The target was subunit F of a bacterial V/A-type H+-transporting ATPase: MKMFLISDNTDTLTGMRLAGIEGIVLHQREEVLERLKQLIEDKDIGIILITELLAEKIRDELKEIRLSTATPIIVEIPDRHGSRRPLDFITGYIRESIGIKI

The starting design was a 69-residue minibinder: SSKAYQKFLPSAIRQVRSKMKELNDLDEKKKKGKFSKSDQKKYLLLMAQVIAILAQIIYARHQEEAENN

Modelled complex:
């Protein structure tokens, strides 16, 4: 099982590649949707990571995908342009998603 | 599988806690204006590692739920 990142910025991609996760930087909603279709068809990809900024541009399409497919799992992640500070996002994410306090 | 999830989770939580401590230390260093290019790279890597572990936990939980239902 692989992860793949769709990012609005190069810093997030740099960090992910350092961690061994491949990805792409896209800026336009149409490019994101086209790539997302391709990734959903790839059986090796179990997790798609997408930055908050891009997720907001395609909110309705993400809803439909989550309803129609069990995999891949789409995980929204913080970016430097998001509404939350990255550490606050991570802390909230841990609490809400896995039910433990850090 | 569900047994893999139970073995995985304690180690993953320990790693997340350790990396979050390092991230908090770097964030404090940034507030004090002592944040180097090396610190920036370390911050990006640690953030990505925490995100990757959390995503793996979510994936493993989804696999466990599918097996149990």

The site was largely hydrophobic. The binder's second helix lay across a helical stretch of the target from D11 to A19 and strand residues including M3, I47 and I73. Both binder helices met the target's C-terminal region, which presented L87, I90, Y93, I94 and I102. All structures and binding effects described here were computed, and none was measured. Each design was made from and compared with the baseline, the best binder up to that point.

## Design 1: D27L + I58Y

Binder D27 formed a salt bridge with target R85 and touched L87, while binder I58 rested on target Y93. With both replaced, the modelled interaction became much weaker. No reliable pose emerged, so the lost charge pair and the bulkier ring at 58 remained only possible causes.

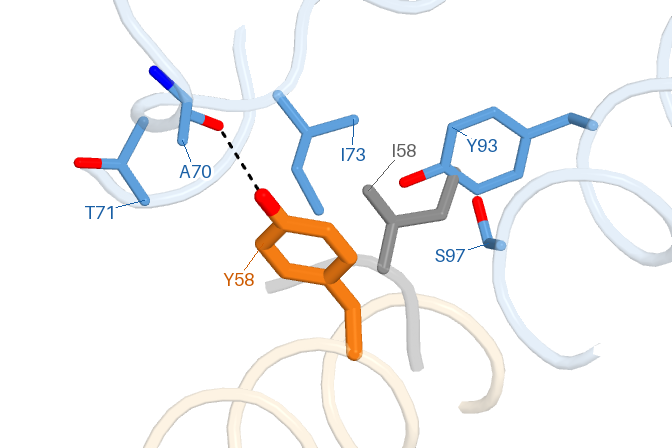
I58Y near target I73, Y93 and S97, with the old side chain in gray, the new one in orange and target residues in blue. Throughout, dashed lines are the polar contacts of just the one model drawn; the description keeps to bonds found in a majority of the models.

## Design 2: L23Y + N24V

On the binder's first helix, L23 lay against target L87, which binder N24 only grazed. The pair was computed to be unfavorable. The tyrosine reached target P86 and I90 as well, and the valine stayed peripheral. Binder M20 lost target L87 and binder M47 lost target P86, suggesting that the ring displaced existing packing.

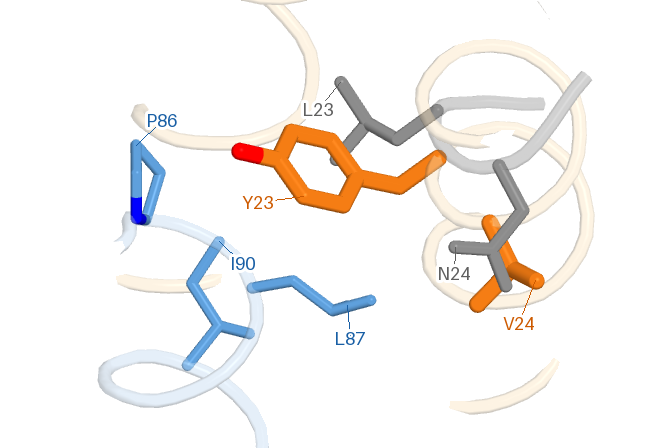
L23Y + N24V beside target P86, L87 and I90.

## Design 3: Y43W + A48G

On the second helix, binder Y43 skimmed target P86 and L87, and binder A48 sat against target G15 and M16. This design was predicted to bind better and became the baseline. Neither new residue made much contact, but binder L44 gained target T14, and binder L9 gained target I100. Removing the methyl at 48 may have let the helix settle, although its effect was not isolated.

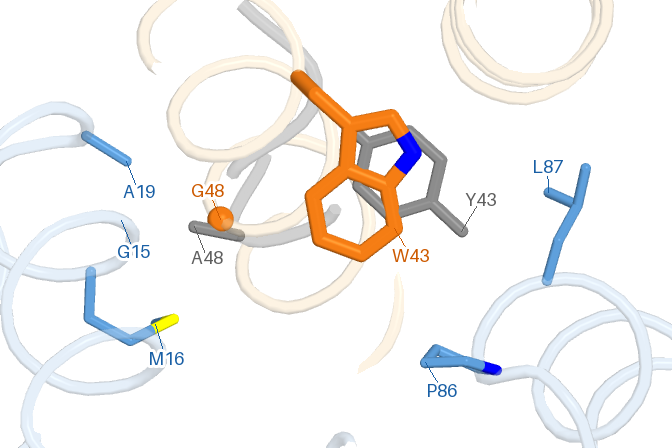
Y43W + A48G with target G15, M16, A19, P86 and L87.

## Design 4: V16D + Q63L

Binder V16 lightly touched target I94 and I102, as binder Q63 did target T71. The mutations were computed to be strongly unfavorable, and the complex could not be modelled with confidence. A plausible cause was the cost of stripping water from an aspartate beside hydrophobic isoleucines.

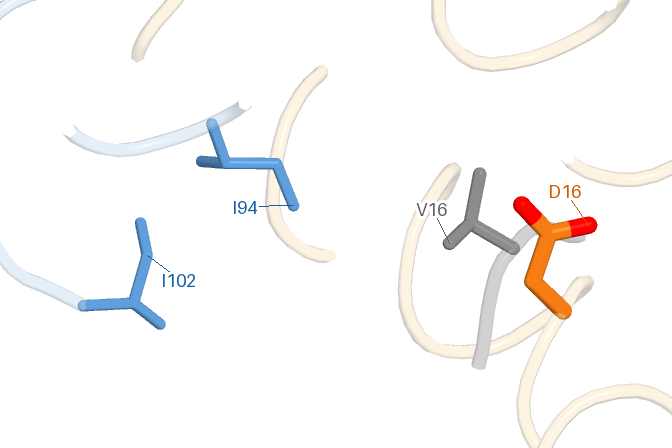
V16D near target I94 and I102.

## Design 5: L45P + L54F

Binder L45 contacted target L18, and binder L54 contacted target I90 and I94. The modelled interaction got weaker. Both positions kept those partners, and the phenylalanine added target V75 and Y93, but binder K41 and L44 lost target L18 and T14, respectively. Proline, which cannot donate a backbone hydrogen bond, may have distorted that part of the second helix.

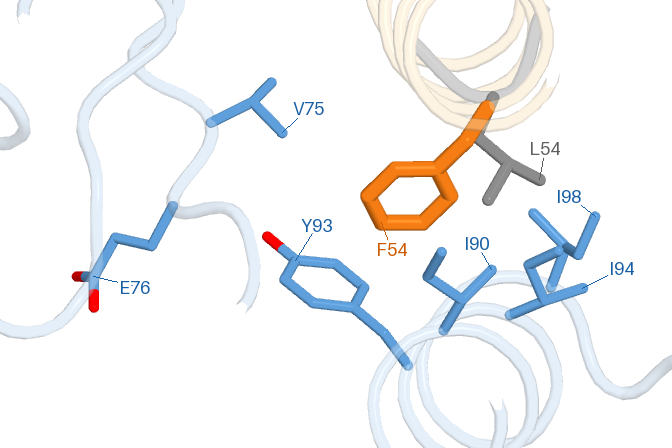
L54F among target V75, I90, Y93 and I94.

## Design 6: W43Y + A52I

Binder W43, here returned to tyrosine, had brushed target P86, while binder A52 scarcely reached target M3, M16 and I21. The modelled interaction grew stronger, making this the baseline. The tyrosine had no stable partner, but the isoleucine nestled among target M3, M16, A19 and I21. Filling this hydrophobic hollow was the likelier contribution, though the mutations were not tested separately.

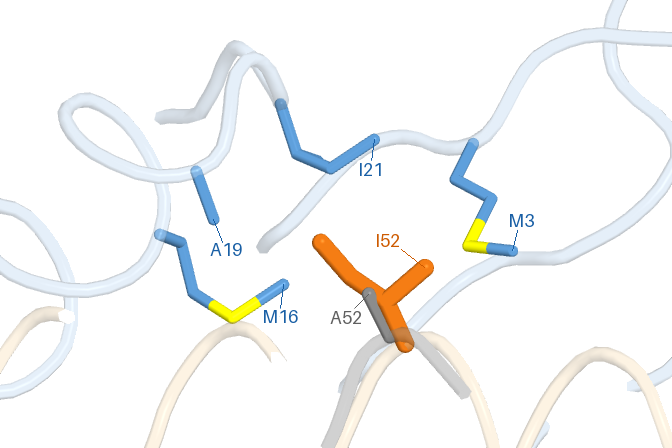
A52I among target M3, M16, A19 and I21.

## Design 7: A55L + R61Y

Binder A55 faced target M3 and I47, and binder R61 leaned on target I98. The design was predicted to bind worse. The leucine added target L49 and the tyrosine kept I98, but the binder moved, and its R17 and M20 lost target I102. The larger residue at 55 may have levered it out of position.

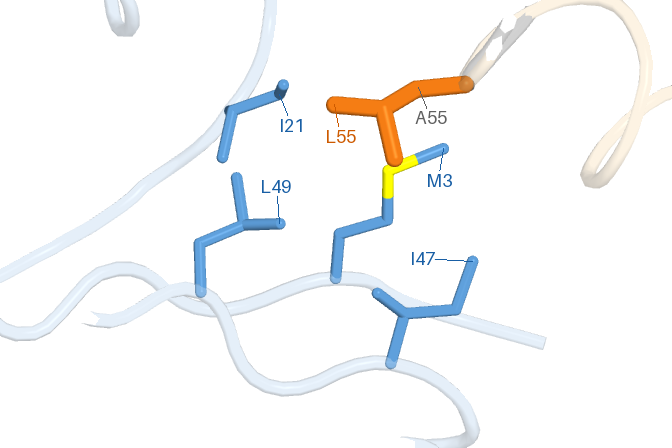
A55L near target M3, I47 and L49, with the old binder superimposed on the new pose.

## Design 8: K30R + Y59N

Binder K30 had no lasting contact, whereas binder Y59 covered target M1, G46, I47 and I73. The computed effect was unfavorable. In a shifted pose, the arginine met target P78, R80 and G82 and hydrogen-bonded to the D79 backbone, while the asparagine only grazed M1. Binder L44 also lost target D11 and T14. The new contacts apparently could not repay the lost packing.

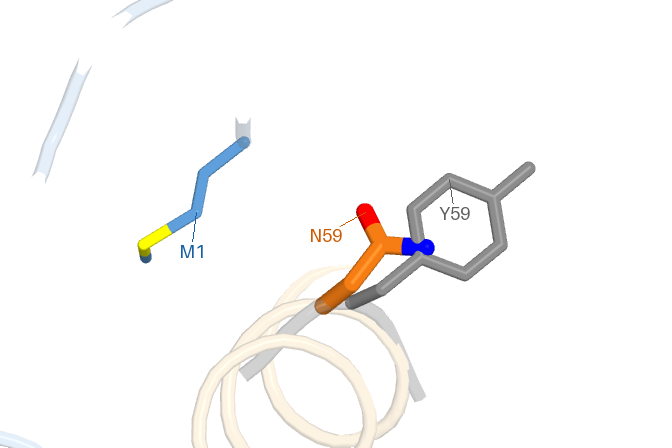
Y59N near target M1, with the old binder superimposed on the new pose.

## Design 9: I58E + H62P

Binder I58 lay on target I73 and V75. Binder H62 also touched target I73 and hydrogen-bonded to the A70 backbone. Replacing both weakened the modelled interaction. The glutamate retained only I73, and the proline made no stable contact. Losing the hydrogen bond and disturbing the helix end could have accounted for the result, leaving the glutamate's own effect unclear.

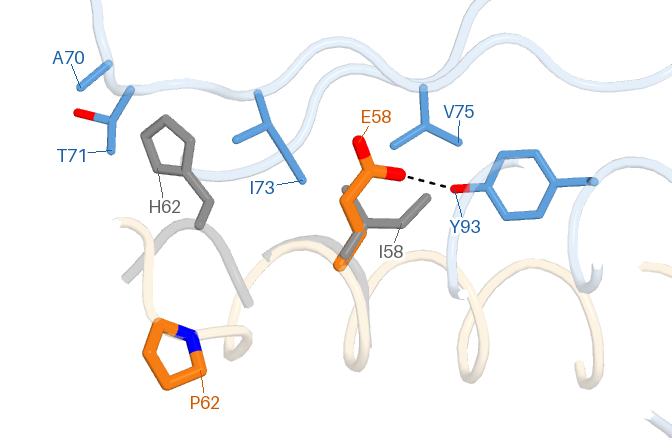
I58E + H62P beside target A70, I73 and V75.

## Design 10: L23W + I52W

Binder L23 touched target L87, and binder I52 occupied the hollow of target M3, M16, A19 and I21. The double tryptophan design was predicted to bind much worse. The pose changed: binder W23 added target P86, but W52 kept only target M3, and binder M20 and M47 lost target I90. The hollow was probably too small for an indole, and bulk at 23 may also have hurt.

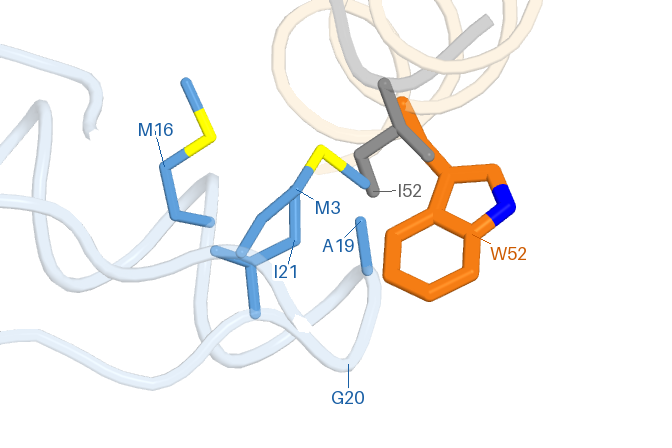
I52W with target M3, M16, A19 and I21.

## Design 11: M47F + Y59L

Binder M47 rested on target I90, and binder Y59 spanned target M1, G46, I47 and I73. This pair was computed to be unfavorable. The phenylalanine added target P78, but the leucine gave up M1 and G46. Together with design 8, this suggested that the patch suited a broad aromatic side chain at 59.

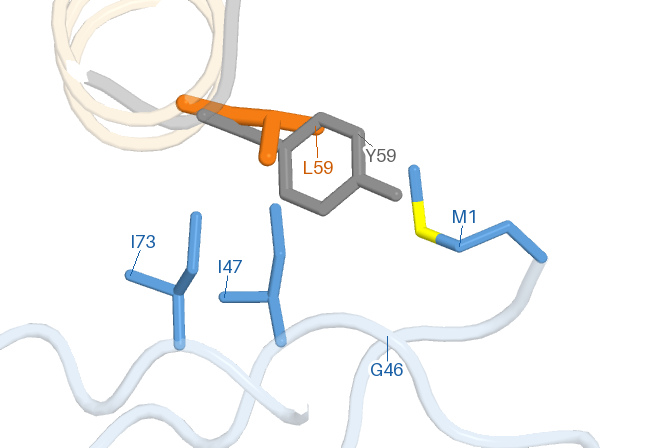
Y59L beside target M1, G46, I47 and I73.

## Design 12: K30Q + L44F

Binder K30 lacked a regular partner, while binder L44 fitted against target D11 and T14. The modelled interaction got far weaker. The glutamine remained unengaged, and the phenylalanine held D11 but lost T14. A rigid ring probably matched this helical surface less well than leucine did.

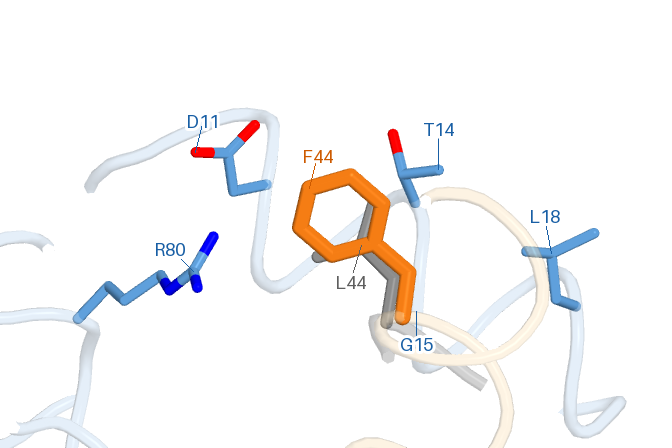
L44F near target D11, T14, G15 and L18.

## Design 13: K30R + I57S

Binder K30 was again mutated, now alongside I57, which touched target I98. Predicted binding was essentially unchanged, and the baseline was kept. Neither new residue made a persistent contact, so the I98 contact at position 57 appeared dispensable. The arginine contacts of design 8 did not recur.

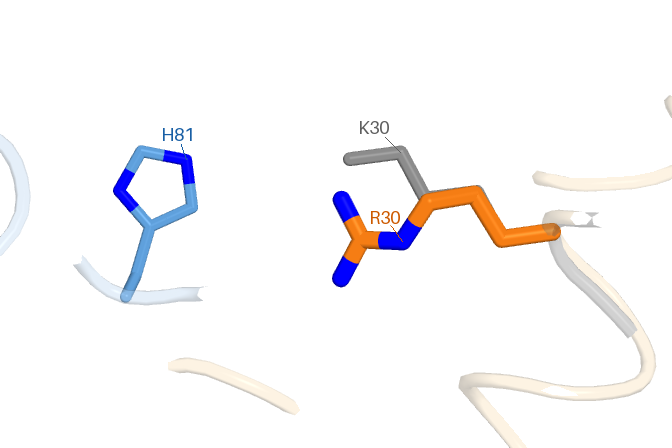
K30R near target H81, with the old binder superimposed on the new pose.

## Design 14: L23V + L44V

Two binder leucines were shortened: L23, against target L87, and L44, against target D11 and T14. The result was predicted to bind much worse and gave no dependable pose. Valine's shorter reach and lower helix propensity could have mattered at either position.

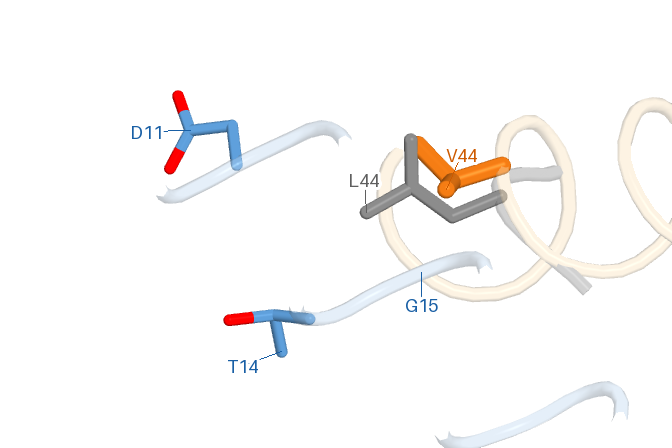
L44V near target D11, T14 and G15.

## Design 15: L44V + V50A

The same mutation of binder L44, facing target D11 and T14, was paired with one at binder V50, which just reached target I90. The combination was computed to be highly unfavorable. The alanine stayed marginal, while the new valine met target G15 in place of D11 and T14. Binder K41 lost target L18, and binder I52 lost target M16. As the mutation shared with design 14, L44V was the likely cause.

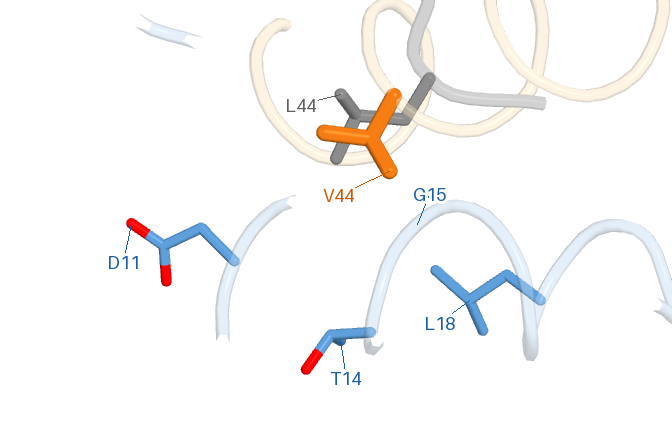
L44V with target D11, T14, G15 and L18.

## Design 16: L44T + L45V

Binder L44 met target D11 and T14, and its neighbor L45 met target L18 and A19. The modelled interaction became weaker. The threonine contacted target G15 instead, and the valine kept only L18. Short, beta-branched residues seemed unable to cover this target helix as the leucines had.

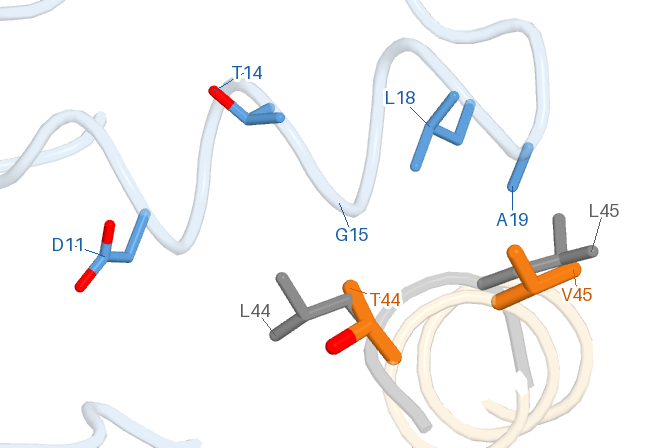
L44T + L45V along target D11, T14, G15, L18 and A19.

## Design 17: V16I + I58E

Binder V16 made glancing contact with target I94 and I102, and binder I58 sat on target I73 and V75. The mutations were computed to be favorable and entered the baseline. The new isoleucine packed against target I94, and the glutamate kept both strand contacts. Binder V50 also gained target I94, and binder I51 gained target Y93. Fuller packing around I94 may have helped, while glutamate could offer its methylenes to the strand and its charge to water. Neither effect was isolated.

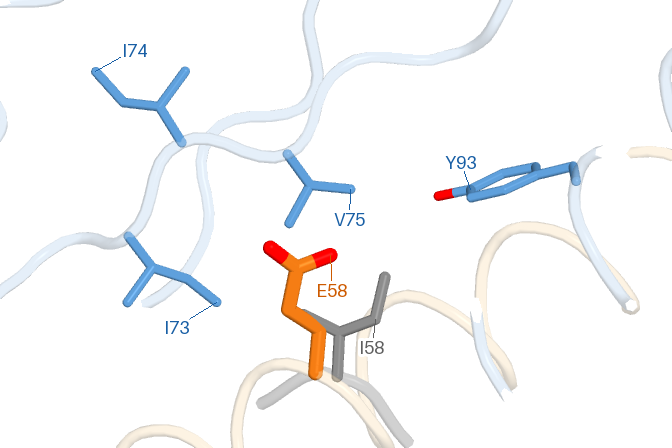
I58E beside target I73, V75 and Y93.

## Design 18: Q15E + Q56K

Binder Q15 had no consistent partner, and binder Q56 lay against target M3. The modelled interaction stayed about as strong, and the baseline stood. The glutamate remained unengaged and the lysine kept M3, presumably through its aliphatic stem.

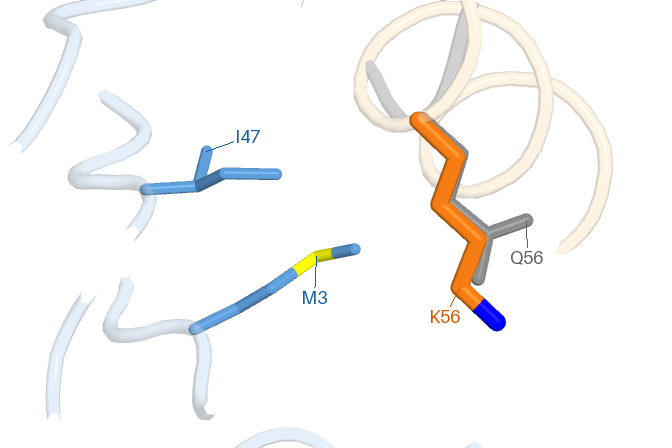
Q56K near target M3 and I47.

## The resulting binder

The best binder was design 17, which carried V16I + A48G + A52I + I58E and was predicted to bind far better than the start, with a confidently modelled interface: SSKAYQKFLPSAIRQIRSKMKELNDLDEKKKKGKFSKSDQKKYLLLMGQVIIILAQIEYARHQEEAENN

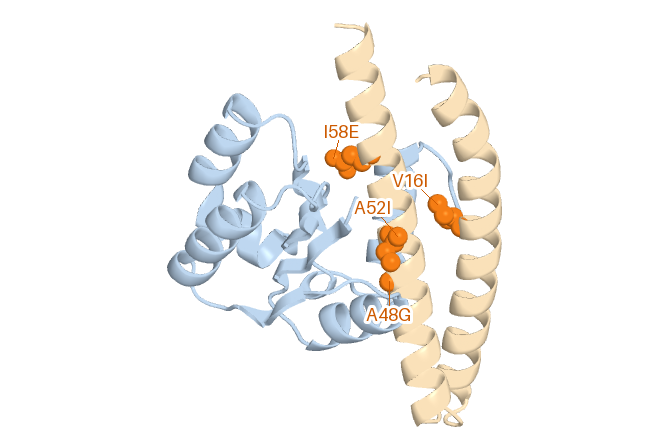
The final complex, with the target in pale blue, the binder in pale orange and side chains that differ from the start as orange spheres.

Although paired mutations left individual roles inferred, the predictions favored closely sized hydrophobic side chains along the binder's second helix. These were leucine at 44 against target D11 and T14, leucine at 45 against L18 and A19, isoleucine at 52 in the hollow around M3 and M16, and tyrosine at 59 over M1, G46, I47 and I73. Small residues suited binder positions 48 and 55, histidine at 62 supplied a hydrogen bond to the target backbone, and 58 accepted glutamate. On the first helix, binder I16, M20 and L23 covered target L87, I90, I94 and I102.

Binder positions 15, 30, 56 and 57 tolerated some polar substitutions. The predictions disfavored designs with helical prolines, a charge at 16, oversized residues at 23, 52 or 55, a smaller residue at 59, or any tested replacement of L44.